Nanobody design against MICA_1917

The target is MICA_1917, a UPF0235 family protein from Micavibrio aeruginosavorus, and the binder is a nanobody. Structures and outcomes alike are computational: a prediction, not an assay, decides how each mutant fares.

Target sequence: MARNNDLNGAVLHIRLSPGASSDGFRGWMTDEQGRDVLKISVTAIAENGKANEALIKLLSKTLKHPKTAIEIRSGHTDRNKVLYFDGLAADTLASRLPR

Starting nanobody: QVQLQESGGGLVQAGGSLRLSCAASGRLGSIDSNGWYRQAPGKERELVATIDNGGSTNYADSVRGRFTIARDNAKNTVYLQMNSLNPEDTAVYYCNAFVLDPSSRLYQLYWGQGTQVTVSS

Folding the sequences together gives this model.
């Protein structure tokens, strides 16, 4: 599927835990490559894209950013995901995430 | 705060070669990876080649063996060497880069404005 190439956007590395007791942000970890990864839980199960949909909805609400401008760049079927936020600057994204 | 500028496009005969450059400037953190994409008239933008900071490359099947992506970290420039060009390679070529923003510690995607490549038969 083609990307929107007219806008610069920010990237967030996350680790998703589907089927959790509540939606929420579970703090930061560091991956093997030294990158900061945000742990996120959703109640939706990992079935037919339900967890991915819940993830995008949670992030859209938290970041005040449209769902259609949030894209899973890689890891559609993996707990470790790379998300792209079209038209959202990295410092703005970082300021809106819980610490 | 980071700009990417493509250069090296132009008109070339089929069978010929071109070398595209993409120079990054501005306030640069580390570059995680670079890519080249192309968009022909009436088509969606498609991946051509990528290179990561470890030197691992990936190519679209349509260009494998003919195109080579390379990166000069000292100059913050990525290159696309295009050999054995044919008219189907005619497109606007765009580079991109994922660049660490030191203040936010997140990666920002940047795109260039594009450079036209036209291959005549």
């Amino acid at each position: 599927m083609a990307r929107n190439n007219d806008l610069n956007g920010a990237v967030l590395h996350i680790r998703l835990s589907p089927g959790a007791s509540s939606d929420g942000f579970r703090g930061w970890m560091t991956d093997e490559q030294g990158r900061d990864v945000l742990k996120i839980s959703v109640t939706a199960i990992a079935e037919n894209g339900k967890a991915n949909e819940a993830l995008i909805k949670l992030l859209s609400k938290t970041l005040k950013h449209p769902k259609t401008a949030i894209e899973i760049r890689s890891g559609h079927t993996d707990r470790n995901k790379v998300l792209y936020f079209d038209g959202l600057a990295a410092d703005t994204l970082a300021s809106r995430l819980p610490r | 705060q980071v700009q990417l500028q493509e250069s090296g496009g132009g008109l070339v005969q089929a069978g010929g070669s071109l070398r595209l450059s993409c120079a990054a400037s501005g306030r640069l953190g580390s570059i995680d990876s670079n890519g080249w994409y192309r968009q022909a008239p009436g088509k969606e933008r498609e991946l051509v080649a990528t290179i990561d900071n470890g030197g691992s490359t990936n190519y679209a099947d349509s260009v494998r063996g003919r195109f080579t992506i390379a990166r000069d970290n000292a100059k913050n420039t990525v290159y696309l060497q295009m050999n054995s060009l044919n008219p189907e390679d005619t497109a606007v070529y765009y580079c991109n880069a994922f660049v660490l923003d030191p203040s936010s510690r997140l990666y920002q995607l940047y795109w260039g404005q594009g450079t036209q490549v036209t291959v005549s038969s």

The site comprises the target's N-terminal loop, the strand from Gly9 to His13, nearby Trp28, Asp36 and Tyr84, and a helix bearing Ala90, Asp91, Leu93 and Ala94. The nanobody approaches mainly through its CDR3 loop, where all the mutations lie, pairing backbone to backbone with target Gly9 and Val11. Residues are numbered sequentially along each chain, not by an antibody scheme. Each mutant is compared with the parent sequence, the best design up to that point.

1. The predicted effect of leucine in place of Arg105 on binding is strongly detrimental. The arginine forms a salt bridge with target Asp36, which leucine cannot do. The mutant has no reliable binding geometry, suggesting that this charge pair helps anchor the loop.

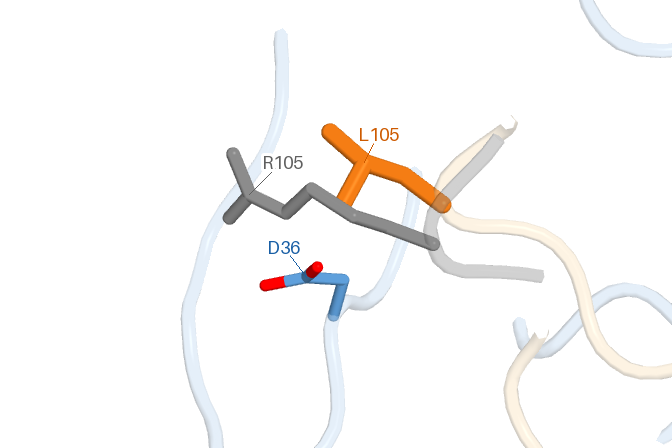
Leucine in place of Arg105 near target Asp36, with the old side chain gray, the new one orange and target residues blue. Only one of the repeated predictions is pictured each time, with dashes for its possible hydrogen bonds; the text goes by what most predictions agree on, which may be fewer bonds.

2. The mutant with tyrosine in place of Arg105 is predicted to bind far less avidly than the parent sequence. Again the model cannot place the nanobody with confidence. Tyrosine can donate a hydrogen bond, but apparently cannot replace a positive charge opposite target Asp36.

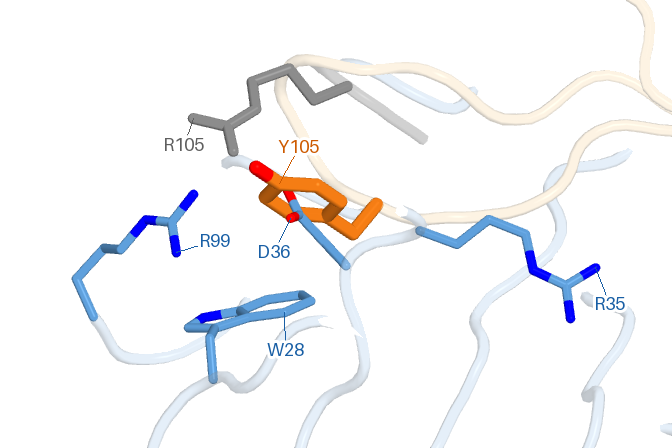
Tyrosine in place of Arg105, laid onto the parent's pose, with target Trp28, Arg35, Asp36 and Arg99.

3. With asparagine in place of Leu106 and phenylalanine in place of Tyr110, predicted binding is severely impaired. Leu106 rests against target Trp28, Leu93 and Ala94, and Tyr110 against target Asn8; the mutant finds no dependable pose. A polar amide seems ill suited to leucine's hydrophobic patch, although either mutation could be responsible.

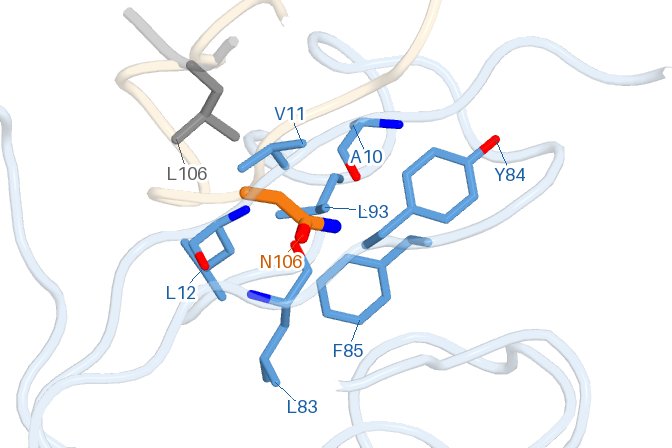
Asparagine in place of Leu106, laid onto the parent's pose, with target residues including Leu12, Phe85 and Leu93.

4. The computed effect of tyrosine in place of Leu109 together with methionine in place of Tyr110 is favorable. Tyr109 keeps leucine's contact with target Tyr84 and its backbone bond to Gly9, and also reaches Leu7 and Val11. Met110 gives up steady contact with target Asn8. The pose shifts, bringing framework Trp111 against target Asp6 and Leu7. Broader packing by the ring may explain the gain, but the mutations are not separated here. Both enter the parent sequence.

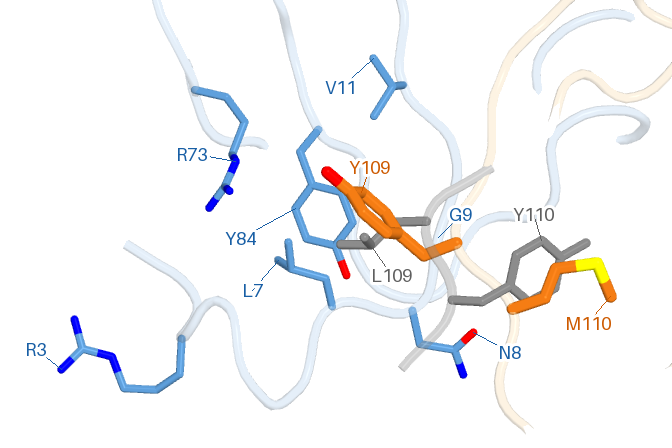
Tyrosine in place of Leu109 and methionine in place of Tyr110, with target residues including Leu7, Asn8, Val11 and Tyr84.

5. The mutant with arginine in place of Ser103 is expected to bind more avidly than the parent sequence. Serine makes no lasting contact, whereas arginine forms a salt bridge with target Asp91, as Arg27 of CDR1 now does too. These positive charges probably outweigh the approach of the binder's Asp101 to the same carboxylate. Arg103 is carried forward.

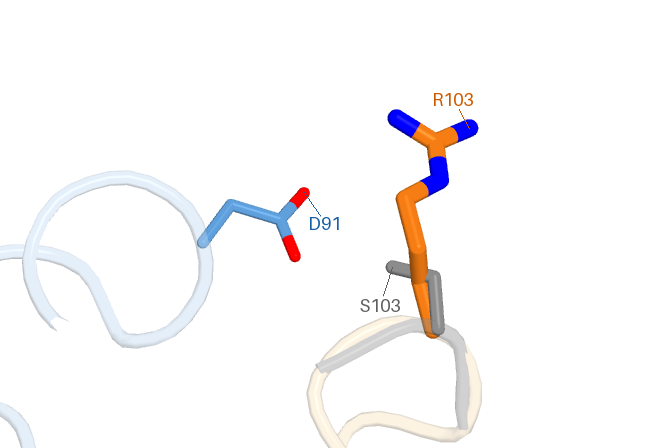
Arginine in place of Ser103, with target Asp91.

6. With tryptophan in place of Asn96, modelled binding is essentially unchanged. Asparagine only grazes target Ala2, while the indole lies against both Met1 and Ala2. Elsewhere, binder Leu106 loses target Trp28 and framework Arg45 loses a hydrogen bond to the Asp6 backbone, so gains and losses may cancel. Asn96 stays.

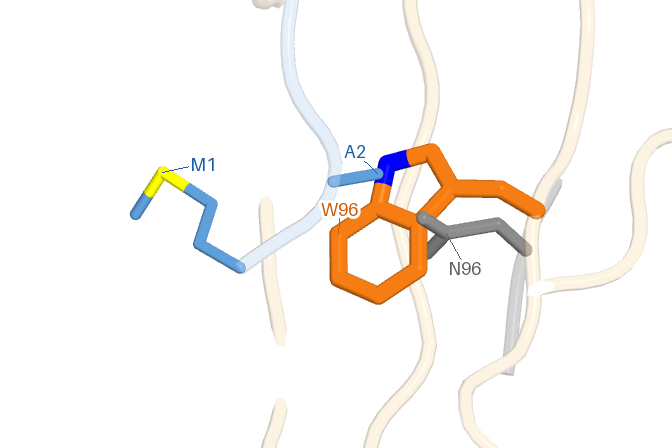
Tryptophan in place of Asn96, with target Met1 and Ala2.

7. The predicted effect of tyrosine in place of Leu106 with valine in place of Met110 is highly unfavorable. In the parent sequence, Leu106 occupies its hydrophobic patch and Met110 now touches target Asn8. No credible complex emerges for the mutant. Tyrosine may be too bulky for the patch, though valine could share the blame.

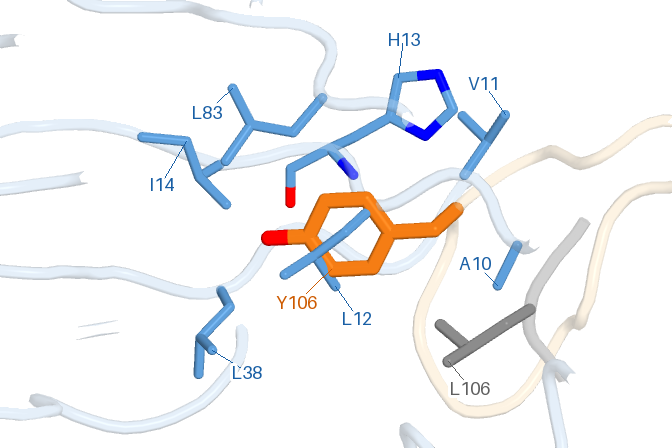
Tyrosine in place of Leu106, laid onto the parent's pose, with target residues including Leu12, Ile14 and Leu38.

8. The mutant with glutamate in place of Asp101 is predicted to bind less avidly than the parent sequence. The longer side chain reaches target Ala90 but keeps a negative charge near Asp91. Binder Ser104 gains hydrogen bonding to Asp91, while Arg27 and Arg103 lose their salt bridges to it, probably a poor exchange.

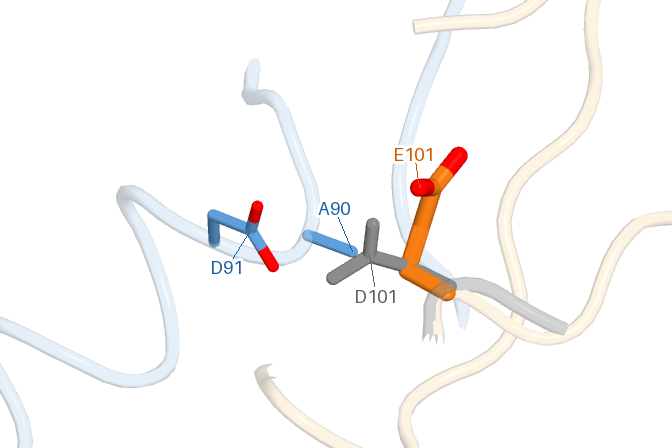
Glutamate in place of Asp101, with target Ala90 and Asp91.

9. With valine in place of Leu106, computed binding is greatly impaired. The shorter side chain keeps target Leu93 and picks up Ala90, but loses Trp28 and Ala94. The pose moves, and binder Arg27 parts from target Asp91. This single mutation suggests that hydrophobicity is not enough: leucine's length and shape matter too.

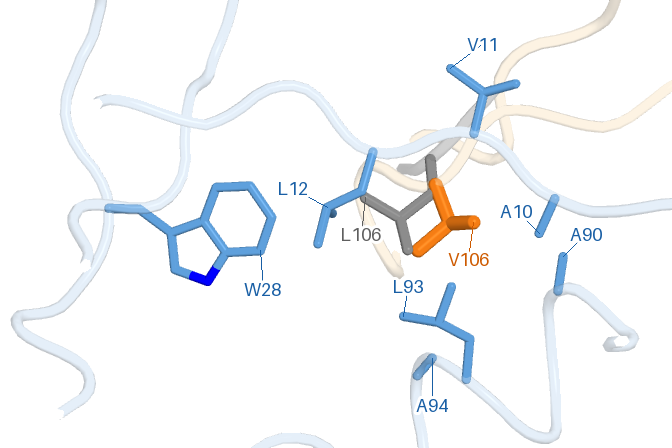
Valine in place of Leu106, with target residues including Trp28, Ala90, Leu93 and Ala94.

10. The modelled effect of valine in place of Tyr109 is sharply detrimental. In the current parent sequence, the tyrosine lies against target Met1, Ala2, Val11 and Tyr84 and hydrogen-bonds to the Met1 backbone. Valine keeps the backbone pairing with Gly9 and touches Tyr84, but loses the rest, and the pose shifts. A large side chain appears necessary to span strand and N terminus.

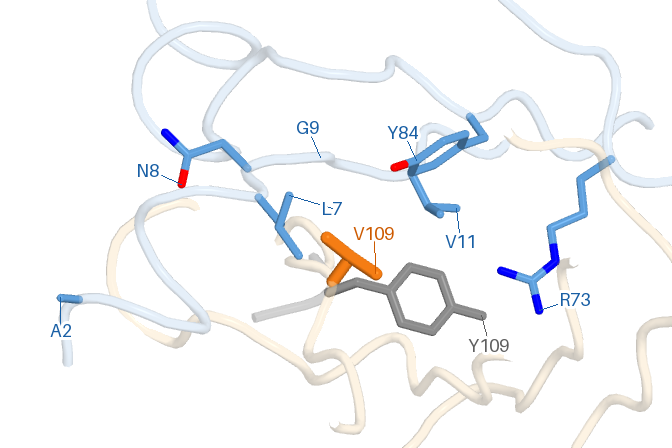
Valine in place of Tyr109, with target residues including Ala2, Gly9, Val11 and Tyr84.

11. The mutant with tyrosine in place of Phe98 is expected to bind more avidly than the parent sequence. Either ring rests on target Val11, and the added hydroxyl shows no new partner. Binder Asp101 gains contact with target Ala90, while Arg45 loses its bond to the Asp6 backbone. These contacts do not clearly explain the improvement. Tyr98 joins the parent sequence.

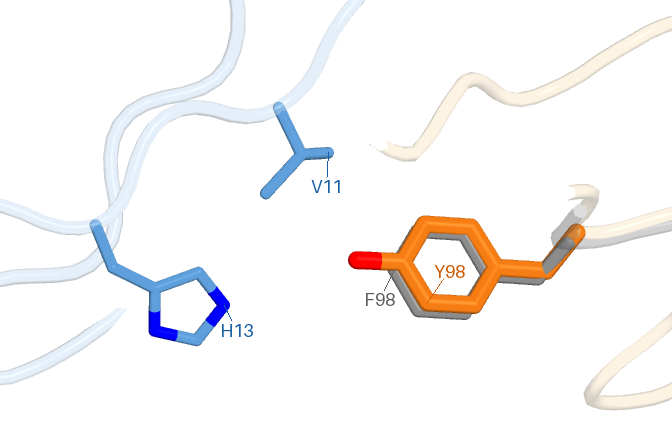
Tyrosine in place of Phe98, with target Val11 and His13.

12. With glycine in place of Asp101 and phenylalanine in place of Tyr107, predicted binding is severely impaired. Asp101 touches target Ala90, and Tyr107 pairs through its backbone with target Val11; the mutant cannot be placed reliably. Phenylalanine could in principle keep that pairing, and glycine may loosen the loop, but the cause is unresolved.

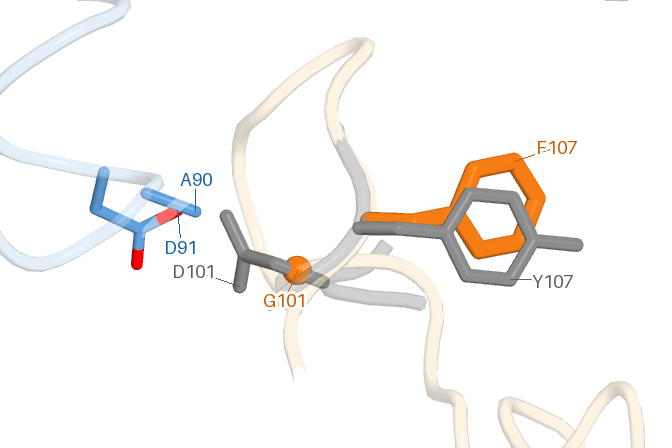
Glycine in place of Asp101 and phenylalanine in place of Tyr107, with target Ala90 and Asp91.

13. The computed effect of glutamate in place of Pro102 with tyrosine in place of Met110 is detrimental. Neither residue at 102 holds a target contact, and both residues at 110 touch target Asn8. Binder Asp101 loses target Ala90 and Tyr109 loses Ala2, although Tyr107 and Gln108 gain packing. Removing proline may relax a useful loop shape, but neither mutation is tested alone.

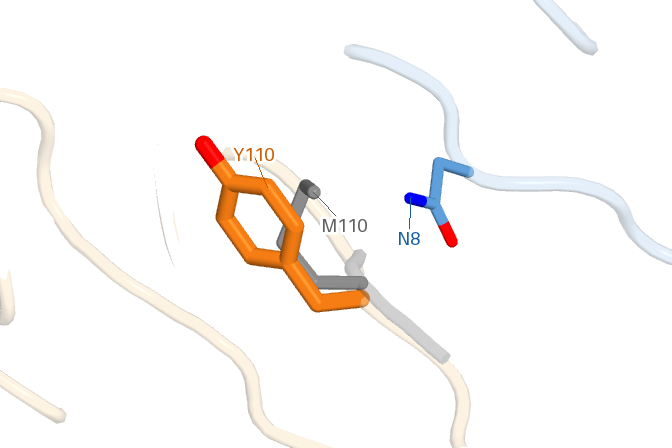
Tyrosine in place of Met110, with target Asn8.

14. The mutant with lysine in place of Ser104 is expected to bind far less avidly than the parent sequence. Serine merely brushes the target helix, whereas lysine lies against Asp91 and Ala94 and forms a salt bridge with Asp91. However, binder Arg27 loses its own bridge, Asp101 leaves target Ala90 and Gln108 leaves Ala10. The new charge pair seems to displace a better arrangement.

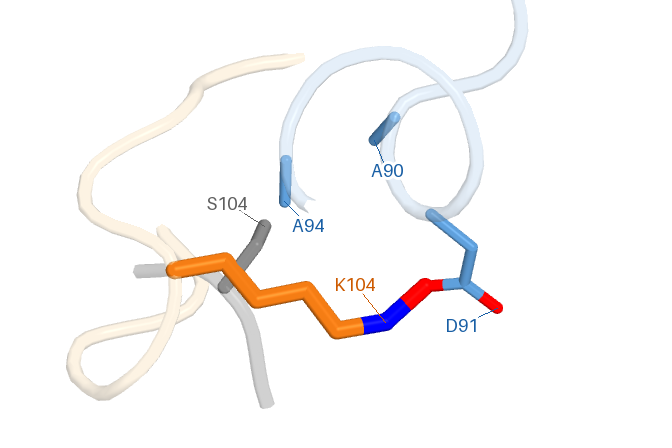
Lysine in place of Ser104, with target Ala90, Asp91 and Ala94.

15. With valine in place of Asp101 and histidine in place of Arg105, modelled binding is impaired. Valine preserves the contact with target Ala90. Histidine lies against target Trp28 and Asp36, trading the salt bridge to Asp36 for a hydrogen bond. The pose shifts, and binder Arg27 releases target Asp91. A mostly neutral histidine is plausibly only a partial substitute for arginine, though valine may also contribute.

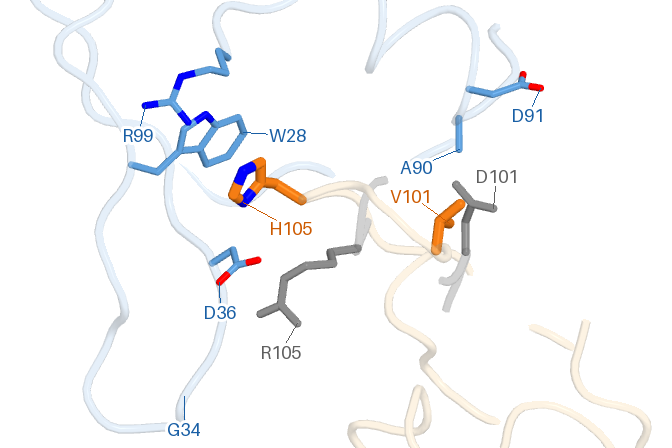
Valine in place of Asp101 and histidine in place of Arg105, with target residues including Trp28, Asp36, Ala90 and Asp91.

16. The predicted effect of phenylalanine in place of Tyr109 is unfavorable. The ring keeps all of tyrosine's packing, and the backbone still pairs with target Gly9. Only the hydrogen bond to the target's Met1 backbone disappears, which points to the hydroxyl as a useful part of this residue.

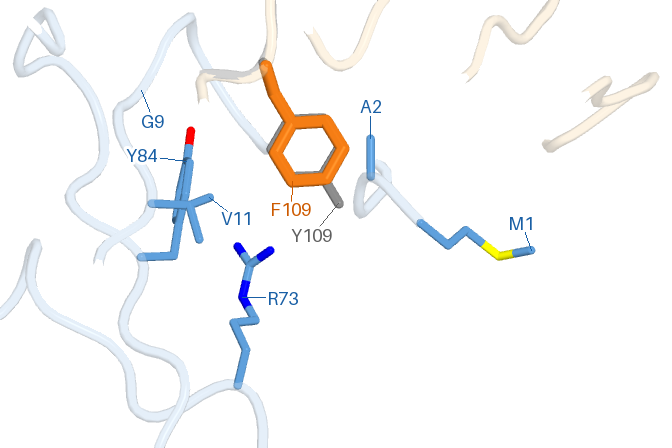
Phenylalanine in place of Tyr109, with target residues including Met1, Ala2, Val11 and Tyr84.

The best design is mutant 11, which carries Tyr98, Arg103, Tyr109 and Met110. Its interface is modelled with confidence, and it is predicted to bind far better than the starting nanobody.

Final nanobody: QVQLQESGGGLVQAGGSLRLSCAASGRLGSIDSNGWYRQAPGKERELVATIDNGGSTNYADSVRGRFTIARDNAKNTVYLQMNSLNPEDTAVYYCNAYVLDPRSRLYQYMWGQGTQVTVSS

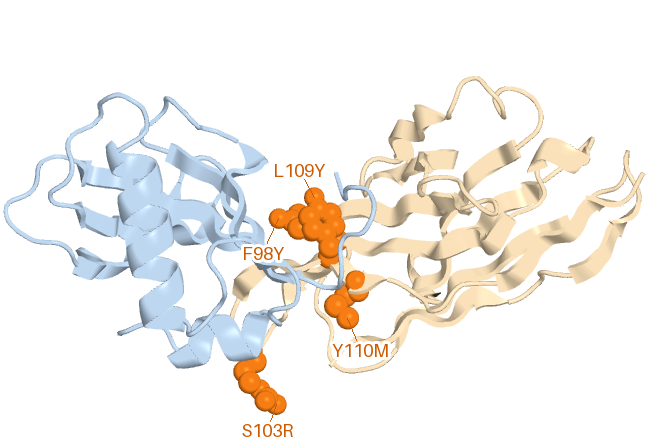
The final complex, with the target pale blue, the binder pale orange and side chains that differ from the start as orange spheres.

Against this target, the predictions favor a CDR3 that pairs with the Gly9 to Val11 strand through the backbones of binder residues 107 and 109. Position 109 does best with tyrosine, whose ring covers target Val11 and Tyr84 and whose hydroxyl reaches the N terminus. Tyrosine is also preferred at 98, over Val11. Framework Tyr37, Glu44, Arg45, Leu47 and Trp111 hold the target's N-terminal loop.

The predictions also favor arginine at 105, opposite target Asp36, and leucine at 106, against the helix. Near target Asp91, arginine at 103 helps, although the salt bridge seen in the final model comes from binder Arg27. They argue against uncharged residues at 105, valine at 106 or 109, glutamate at 101 and lysine at 104. An added contact brings no assured gain when it disturbs those already in place.